Side-chain changes in a minibinder for 4a-hydroxytetrahydrobiopterin dehydratase

The starting design is an 86-residue minibinder that lays two helices and a loop against its target, 4a-hydroxytetrahydrobiopterin dehydratase from Gammaproteobacteria. All structures and binding outcomes here come from computation rather than measurement.

Target: MQLPTIHESWRLERNATGLARQFSFESYSQTRRFLDALADLSEREGYYPNLNFNRTQVNVGIEADAKTLGSKEYGFAAQTDTLISDRLVDEGE

Starting design: MFEEAAALASEYLEEIEYIIRLFIRMIRAAIRKAKKEKDKKKRRKLYQKVIRNFVKNFKNVGLPPDVDTQAVLKYLLKKIKKIAKQ

The two are predicted to dock like this:
């Protein structure tokens, strides 16, 4: 089975039916740039993740539509990971 | 003193407006995708799921405590229903 590789910071939730990762930023401006990029990704993929955020942190939650996580969920997580590598915003955390 | 409080309140308003725009943007995209479902009953269930997820996500956002979160949520749900029907 080929599941996309995701960052080690993603954690399994709720009997392995969800993935969650916290992203931390040095400023509100960096946080908003990440949120804008995430919104762009969501629009392209038609997937709306669970969000919990403040001025410097974004918690992204991905829940399986079926009862198991699959390539769709892991794919979205992998694409989310690329949003910070383009910004290099996670190195200060 | 009061000038500093007014500047902080203005910054809160801009932040709230950004949050509202962010959620509306993502919800509009999800509704656009749901509209591609041809079966009217299935499409309505997809809309309900989008609204349900929005409510959950919005309640998880840490808005300032002096903001009437329920009033903002009610207003947003009204706008979302208009977007879905128009």
């Amino acid at each position: 089975m080929q599941l996309p590789t995701i960052h080690e910071s993603w954690r399994l939730e709720r009997n392995a039916t969800g993935l969650a990762r916290q992203f931390s930023f040095e400023s509100y401006s960096q946080t908003r740039r990440f949120l804008d990029a995430l919104a762009d990704l969501s629009e392209r993929e038609g997937y709306y993740p669970n969000l919990n955020f403040n001025r410097t942190q974004v918690n992204v939650g991905i829940e399986a539509d079926a009862k198991t996580l699959g390539s769709k969920e892991y794919g979205f997580a992998a694409q989310t990971d690329t949003l910070i590598s383009d910004r290099l915003v996670d190195e200060g955390e | 003193m009061f000038e500093e409080a007014a500047a902080l309140a203005s910054e809160y308003l801009e932040e709230i407006e950004y949050i509202i725009r962010l959620f509306i943007r993502m919800i509009r995209a999800a509704i656009r995708k749901a509209k591609k479902e041809k079966d009217k009953k299935k499409r309505r269930k997809l809309y309900q799921k989008v609204i349900r997820n929005f409510v959950k996500n919005f309640k998880n956002v840490g808005l300032p405590p002096d903001v009437d979160t329920q009033a903002v949520l009610k207003y947003l749900l009204k706008k979302i229903k208009k977007i879905a029907k128009q």

The binder's first helix runs past the target's helical residues Arg32, Asp36, Asp40 and Glu43 and reaches its Phe53. The second helix meets target Tyr48 and the strand that follows. Each variant changes the template, meaning the best binder design so far, and is compared with it.

The first variant combines p.Arg25Glu, p.Lys33Ser and p.Val61Ile. Binder Arg25 forms salt bridges with target Asp40 and Glu43, Lys33 hydrogen-bonds to the backbone of target Glu45, and Val61 rests on target Phe53. Predicted affinity decreases sharply, and no reliable pose emerges. Repulsion between the new glutamate and the acidic pair is plausible, though the other changes may contribute.

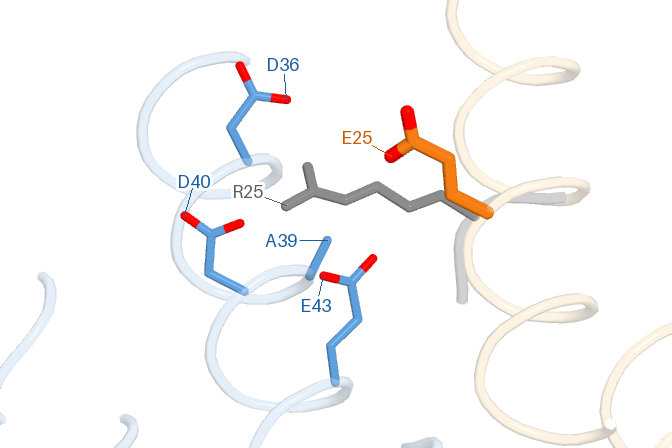
The p.Arg25Glu change laid onto the template's pose, with the old side chain gray, the new one orange and target Asp40 and Glu43 blue. In every panel, a dashed line is a polar contact in that particular model; some don't hold up in repeat predictions, and the text doesn't count them.

Next come p.Glu11Met and p.Ala29Ser. Binder Glu11 grazes target Arg55, while Ala29 sits against target Glu43. Predicted affinity is essentially unchanged, so the template stays. Methionine remains peripheral, and serine adds a hydrogen bond to target Tyr48, which may only repay the cost of shedding water.

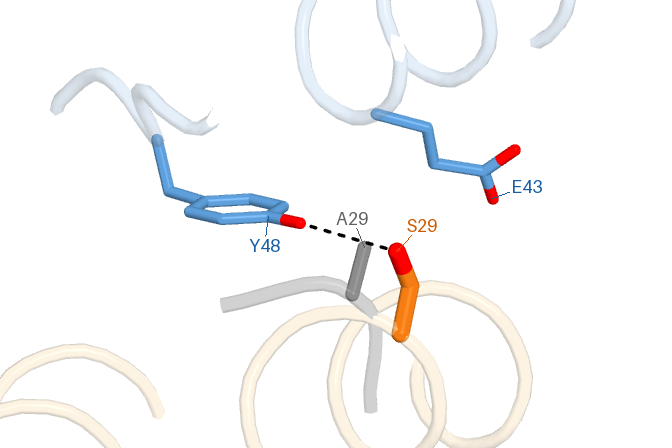
The p.Ala29Ser change beside target Glu43 and Tyr48.

The pair p.Tyr18Leu and p.Phe23Asn replaces two first-helix rings. Binder Tyr18 hydrogen-bonds to target Asp36 and the backbone of target Arg32, and Phe23 touches target Phe53. This variant comes out far behind in the prediction, without a dependable pose. Lost hydrogen bonds, lost aromatic packing or both could be responsible.

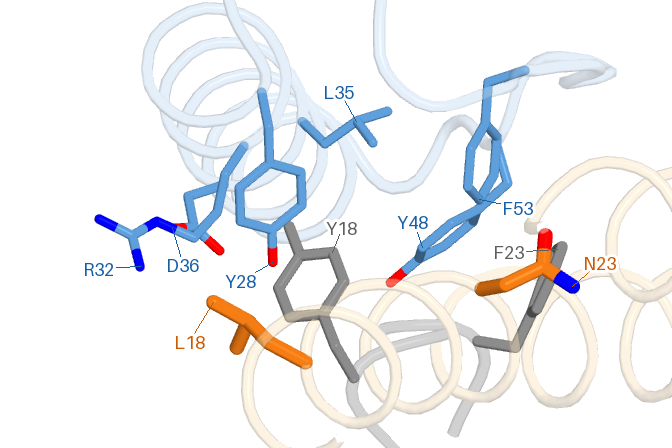
The p.Tyr18Leu and p.Phe23Asn changes with target Arg32, Asp36 and Phe53.

Another variant carries p.Ala9Ser, p.Asn53Lys and p.Asn57Asp. Binder Ala9 has no lasting target contact. On the second helix, Asn53 leans on target Tyr48, and Asn57 hydrogen-bonds to the target backbone at Pro49 and Leu51. Predicted affinity increases greatly, and all three changes enter the template.

Binder Lys53 keeps the Tyr48 contact and takes over the Pro49 bond, while Asp57 holds target Leu51. Lysine donates hydrogen bonds and aspartate accepts them, so together they may suit this exposed backbone better, although neither is tested alone. Elsewhere, binder Arg32 pairs with target Glu43, and binder Gly62 gains a backbone hydrogen bond with target Phe53.

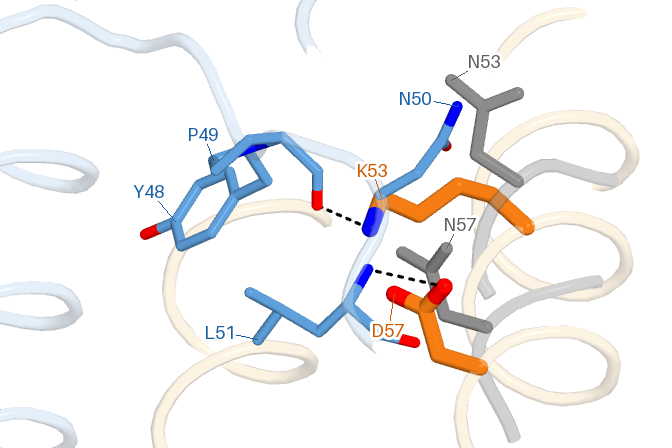
The p.Asn57Asp and p.Asn53Lys changes along target Tyr48 to Leu51.

On this template, p.Glu15Met and p.Lys53Thr replace the salt-bridge partner of target Arg55 and the donor to target Pro49. The pair is predicted to diminish binding. Methionine still touches target Tyr28 and threonine target Tyr48, but both polar links disappear, suggesting that packing alone cannot replace them.

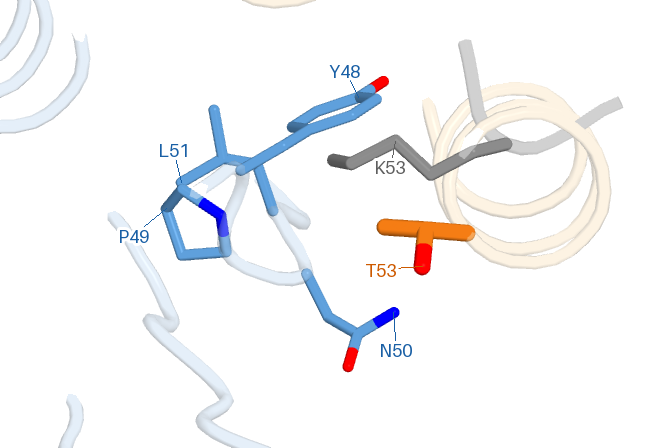
The p.Lys53Thr change near target Tyr48, Pro49 and Asn50.

With p.Arg25Val and p.Ala30Val, the changes fall on the arginine bridging target Asp40 and Glu43 and an alanine against target Tyr48. Predicted affinity decreases steeply. Binder Val30 retains its contact, but Val25 hardly reaches the target, so the missing salt bridges are the likely cause.

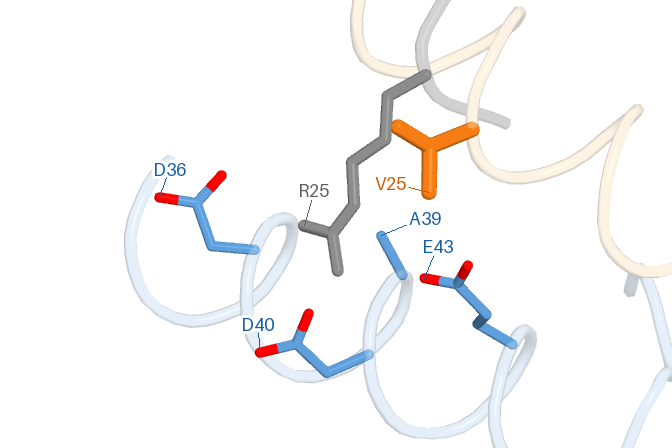
The p.Arg25Val change facing target Ala39, Asp40 and Glu43.

The following variant joins p.Phe23Asp and p.Asp57Leu, at residues that contact target Phe53 and the target's Leu51 backbone, respectively. It falls far behind in the prediction and cannot be placed with confidence. A charge beside a hydrophobic ring is probably costly, and leucine's side chain cannot hydrogen-bond.

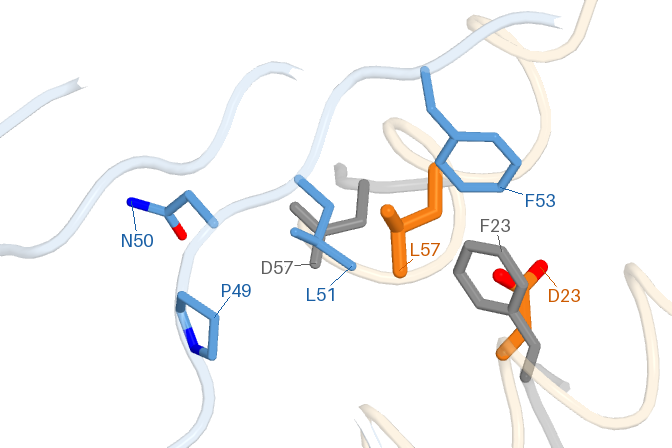
The p.Asp57Leu and p.Phe23Asp changes with target Asn50, Leu51 and Phe53.

Then come p.Glu11His, p.Arg25Lys and p.Arg32Met. Binder Glu11 makes no stable contact here, while both arginines pair with target Glu43, and Arg25 also with target Asp40. Predicted affinity decreases. Lys25 bridges only to Asp40, and neither histidine nor methionine engages the target. Leaving Glu43 without a salt bridge may explain the loss.

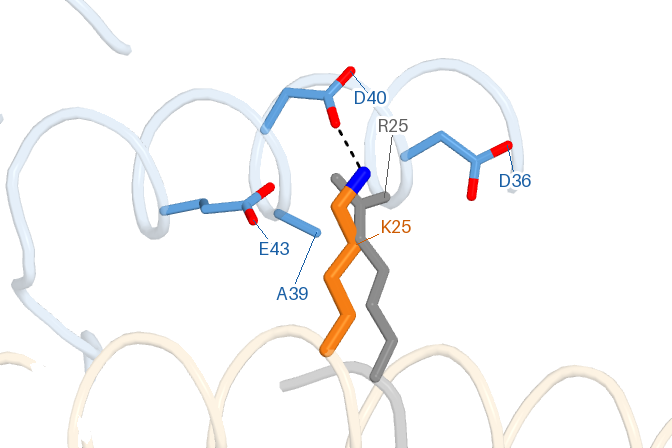
The p.Arg25Lys change opposite target Asp40 and Glu43.

The set p.Arg25Tyr, p.Lys53Met and p.Val61Ile alters the partners of the target's acidic pair, Pro49 and Phe53, respectively. It is predicted to diminish binding severely and yields no trustworthy pose. Removing two positively charged hydrogen-bond donors is a reasonable explanation, though the larger isoleucine could also matter.

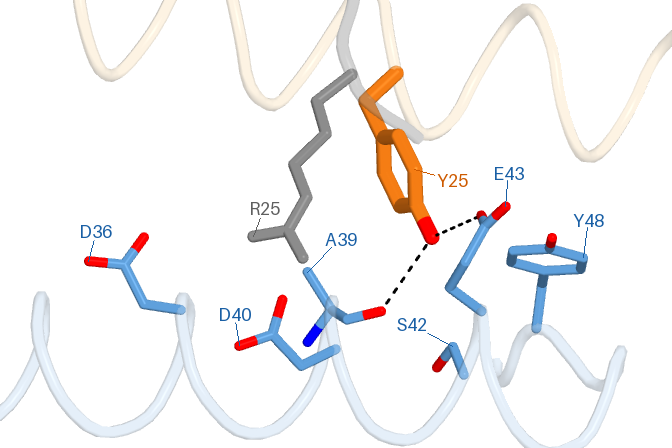
The p.Arg25Tyr change among target Asp40, Glu43 and Tyr48.

A further variant makes p.Glu15Val, p.Tyr18Asn and p.Gly62His. Binder Glu15 pairs with target Arg55, Tyr18 bonds to target Arg32 and Asp36, and Gly62 to the backbone of target Phe53. Predicted affinity decreases greatly. Histidine preserves the backbone bond, but valine loses the salt bridge and asparagine merely touches target Arg32, probably being too short to reproduce tyrosine's bonds.

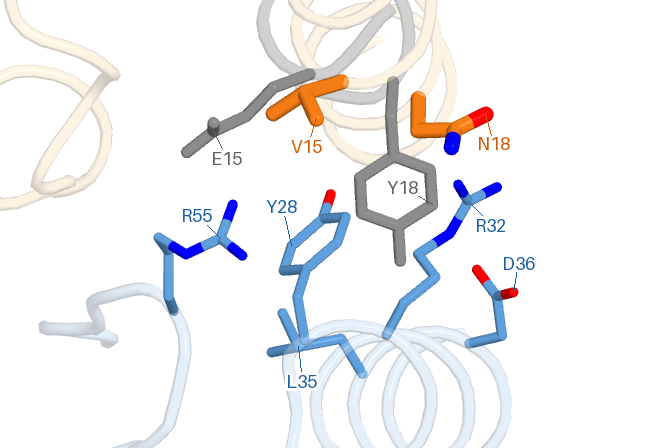
The p.Tyr18Asn and p.Glu15Val changes with target Tyr28, Arg32, Asp36 and Arg55.

In p.Glu15Tyr, p.Leu22Ile and p.Asp57Ile, the outgoing acids bond to target Arg55 and Leu51, and the leucine lies against target Leu35 and Phe53. The prediction puts this variant far behind. Binder Tyr15 and Ile57 make contact without those polar bonds, and Ile22 misses Phe53. Each loss may contribute.

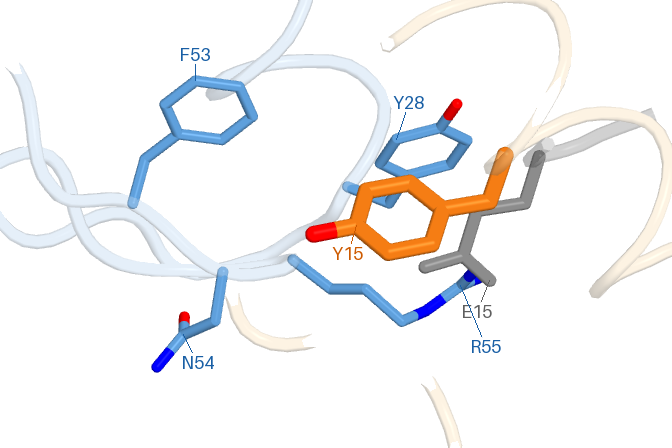
The p.Glu15Tyr change beside target Tyr28, Asn54 and Arg55.

Aromatic rings arrive with p.Ile19Phe, p.Leu22Tyr and p.Val61Tyr. Binder Leu22 and Val61 rest on target Phe53, which Ile19 only brushes. Predicted affinity decreases sharply. The rings touch more target residues, so their own contacts do not explain the result. Their bulk may disturb the fit farther along, where binder Ala29 and Arg32 lose target Glu43.

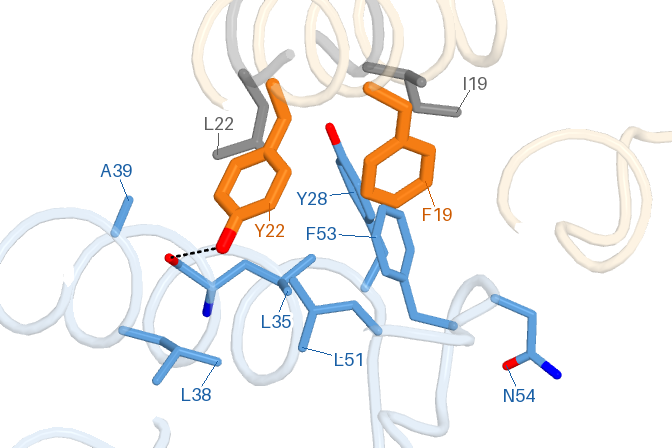
The p.Leu22Tyr and p.Ile19Phe changes around target Tyr28, Leu35 and Phe53.

The adjacent changes p.Arg25Gln and p.Met26Gln replace the partner of the target's acidic pair and a methionine touching target Tyr48 and Leu51. They are predicted to diminish binding greatly. The binder shifts, with Gln25 only skimming target Glu43 and Gln26 bonding to the backbone of target Pro49. That bond apparently cannot offset the lost charge and hydrophobic packing.

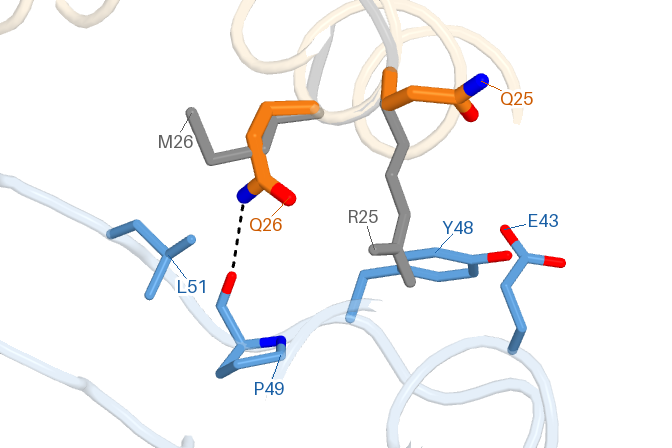
The p.Arg25Gln and p.Met26Gln changes near target Glu43, Tyr48 and Pro49, with the template laid onto the new pose.

Next, p.Phe23Trp and p.Asp57Trp enlarge the residues meeting target Phe53 and target Asn50 and Leu51. The variant comes out far behind in the prediction. Binder Trp57 keeps the strand contacts, but Trp23 disengages and Lys53 loses its bond to target Pro49, suggesting that the larger rings fit poorly.

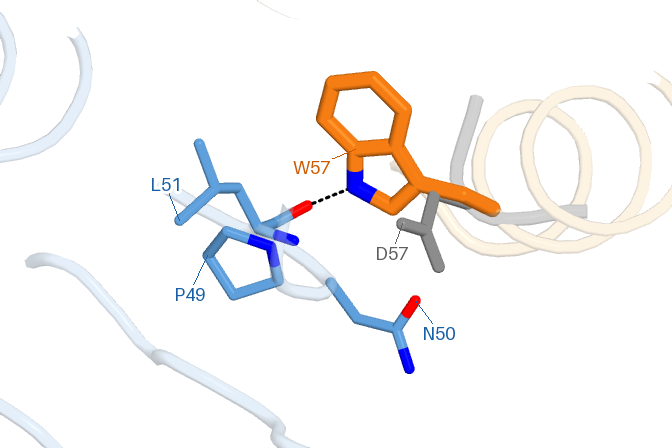
The p.Asp57Trp change by target Pro49, Asn50 and Leu51, with the template laid onto the new pose.

The changes p.Glu14Asp, p.Arg25Met and p.Arg32Gly all involve salt bridges: binder Glu14 pairs with target Arg32, and the binder arginines with the target's acidic patch. Predicted affinity decreases steeply, leaving the pose uncertain. Lost charge pairing is a likely cause, and glycine may also loosen the helix.

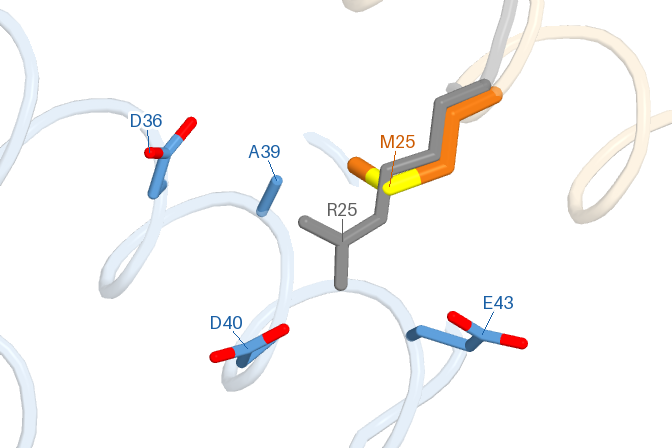
The p.Arg25Met change laid onto the template's pose near target Asp40 and Glu43.

Another pair is p.Met26Leu and p.Ala29Gly. Binder Met26 touches target Tyr48 and Leu51, and Ala29 touches target Glu43. The pair is predicted to boost binding and joins the template. Leu26 sits against target Ala39 and Tyr48, Gly29 scarcely meets the target, and binder Arg32 loses its salt bridge. Leucine may fit this hydrophobic spot with less flexibility to give up, but the contacts do not settle which change helps.

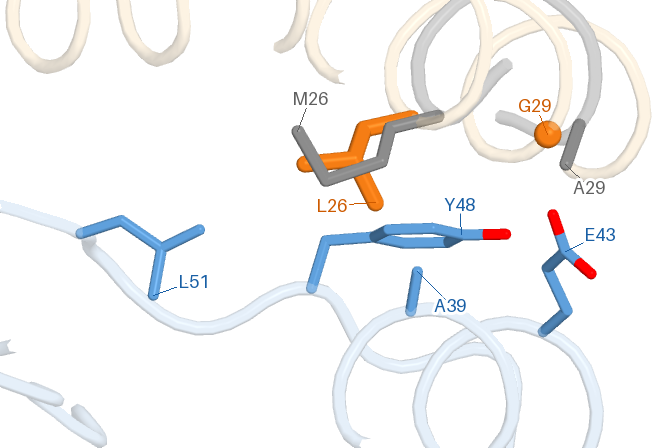
The p.Met26Leu and p.Ala29Gly changes with target Ala39, Glu43, Tyr48 and Leu51.

The best design overall carries p.Ala9Ser, p.Met26Leu, p.Ala29Gly, p.Asn53Lys and p.Asn57Asp. It comes out far ahead of the start in the prediction, with a confidently modelled interface.

Final design: MFEEAAALSSEYLEEIEYIIRLFIRLIRGAIRKAKKEKDKKKRRKLYQKVIRKFVKDFKNVGLPPDVDTQAVLKYLLKKIKKIAKQ

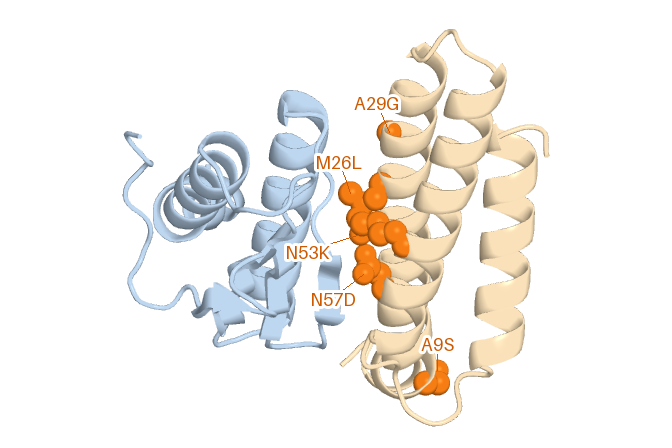
The final complex, with the target pale blue, the binder pale orange and side chains that differ from the start as orange spheres.

Although the changes are only tested in groups, the predictions favor a consistent polar pattern on the binder: Arg25 spanning target Asp40 and Glu43, Glu15 pairing with target Arg55, and Tyr18 bonding to target Arg32 and Asp36. Along the target backbone at Pro49 and Leu51, they favor a long donor at binder position 53 and a compact acceptor at 57.

Between these sites, they favor moderately sized hydrophobic groups, with binder Ile19, Leu22, Phe23 and Val61 around target Phe53, and binder Leu26 against target Ala39 and Tyr48. They disfavor combinations that replace binder Arg25, exchange polar bonds for packing alone, put a polar residue at binder position 23 or 26, or crowd target Phe53 with larger rings.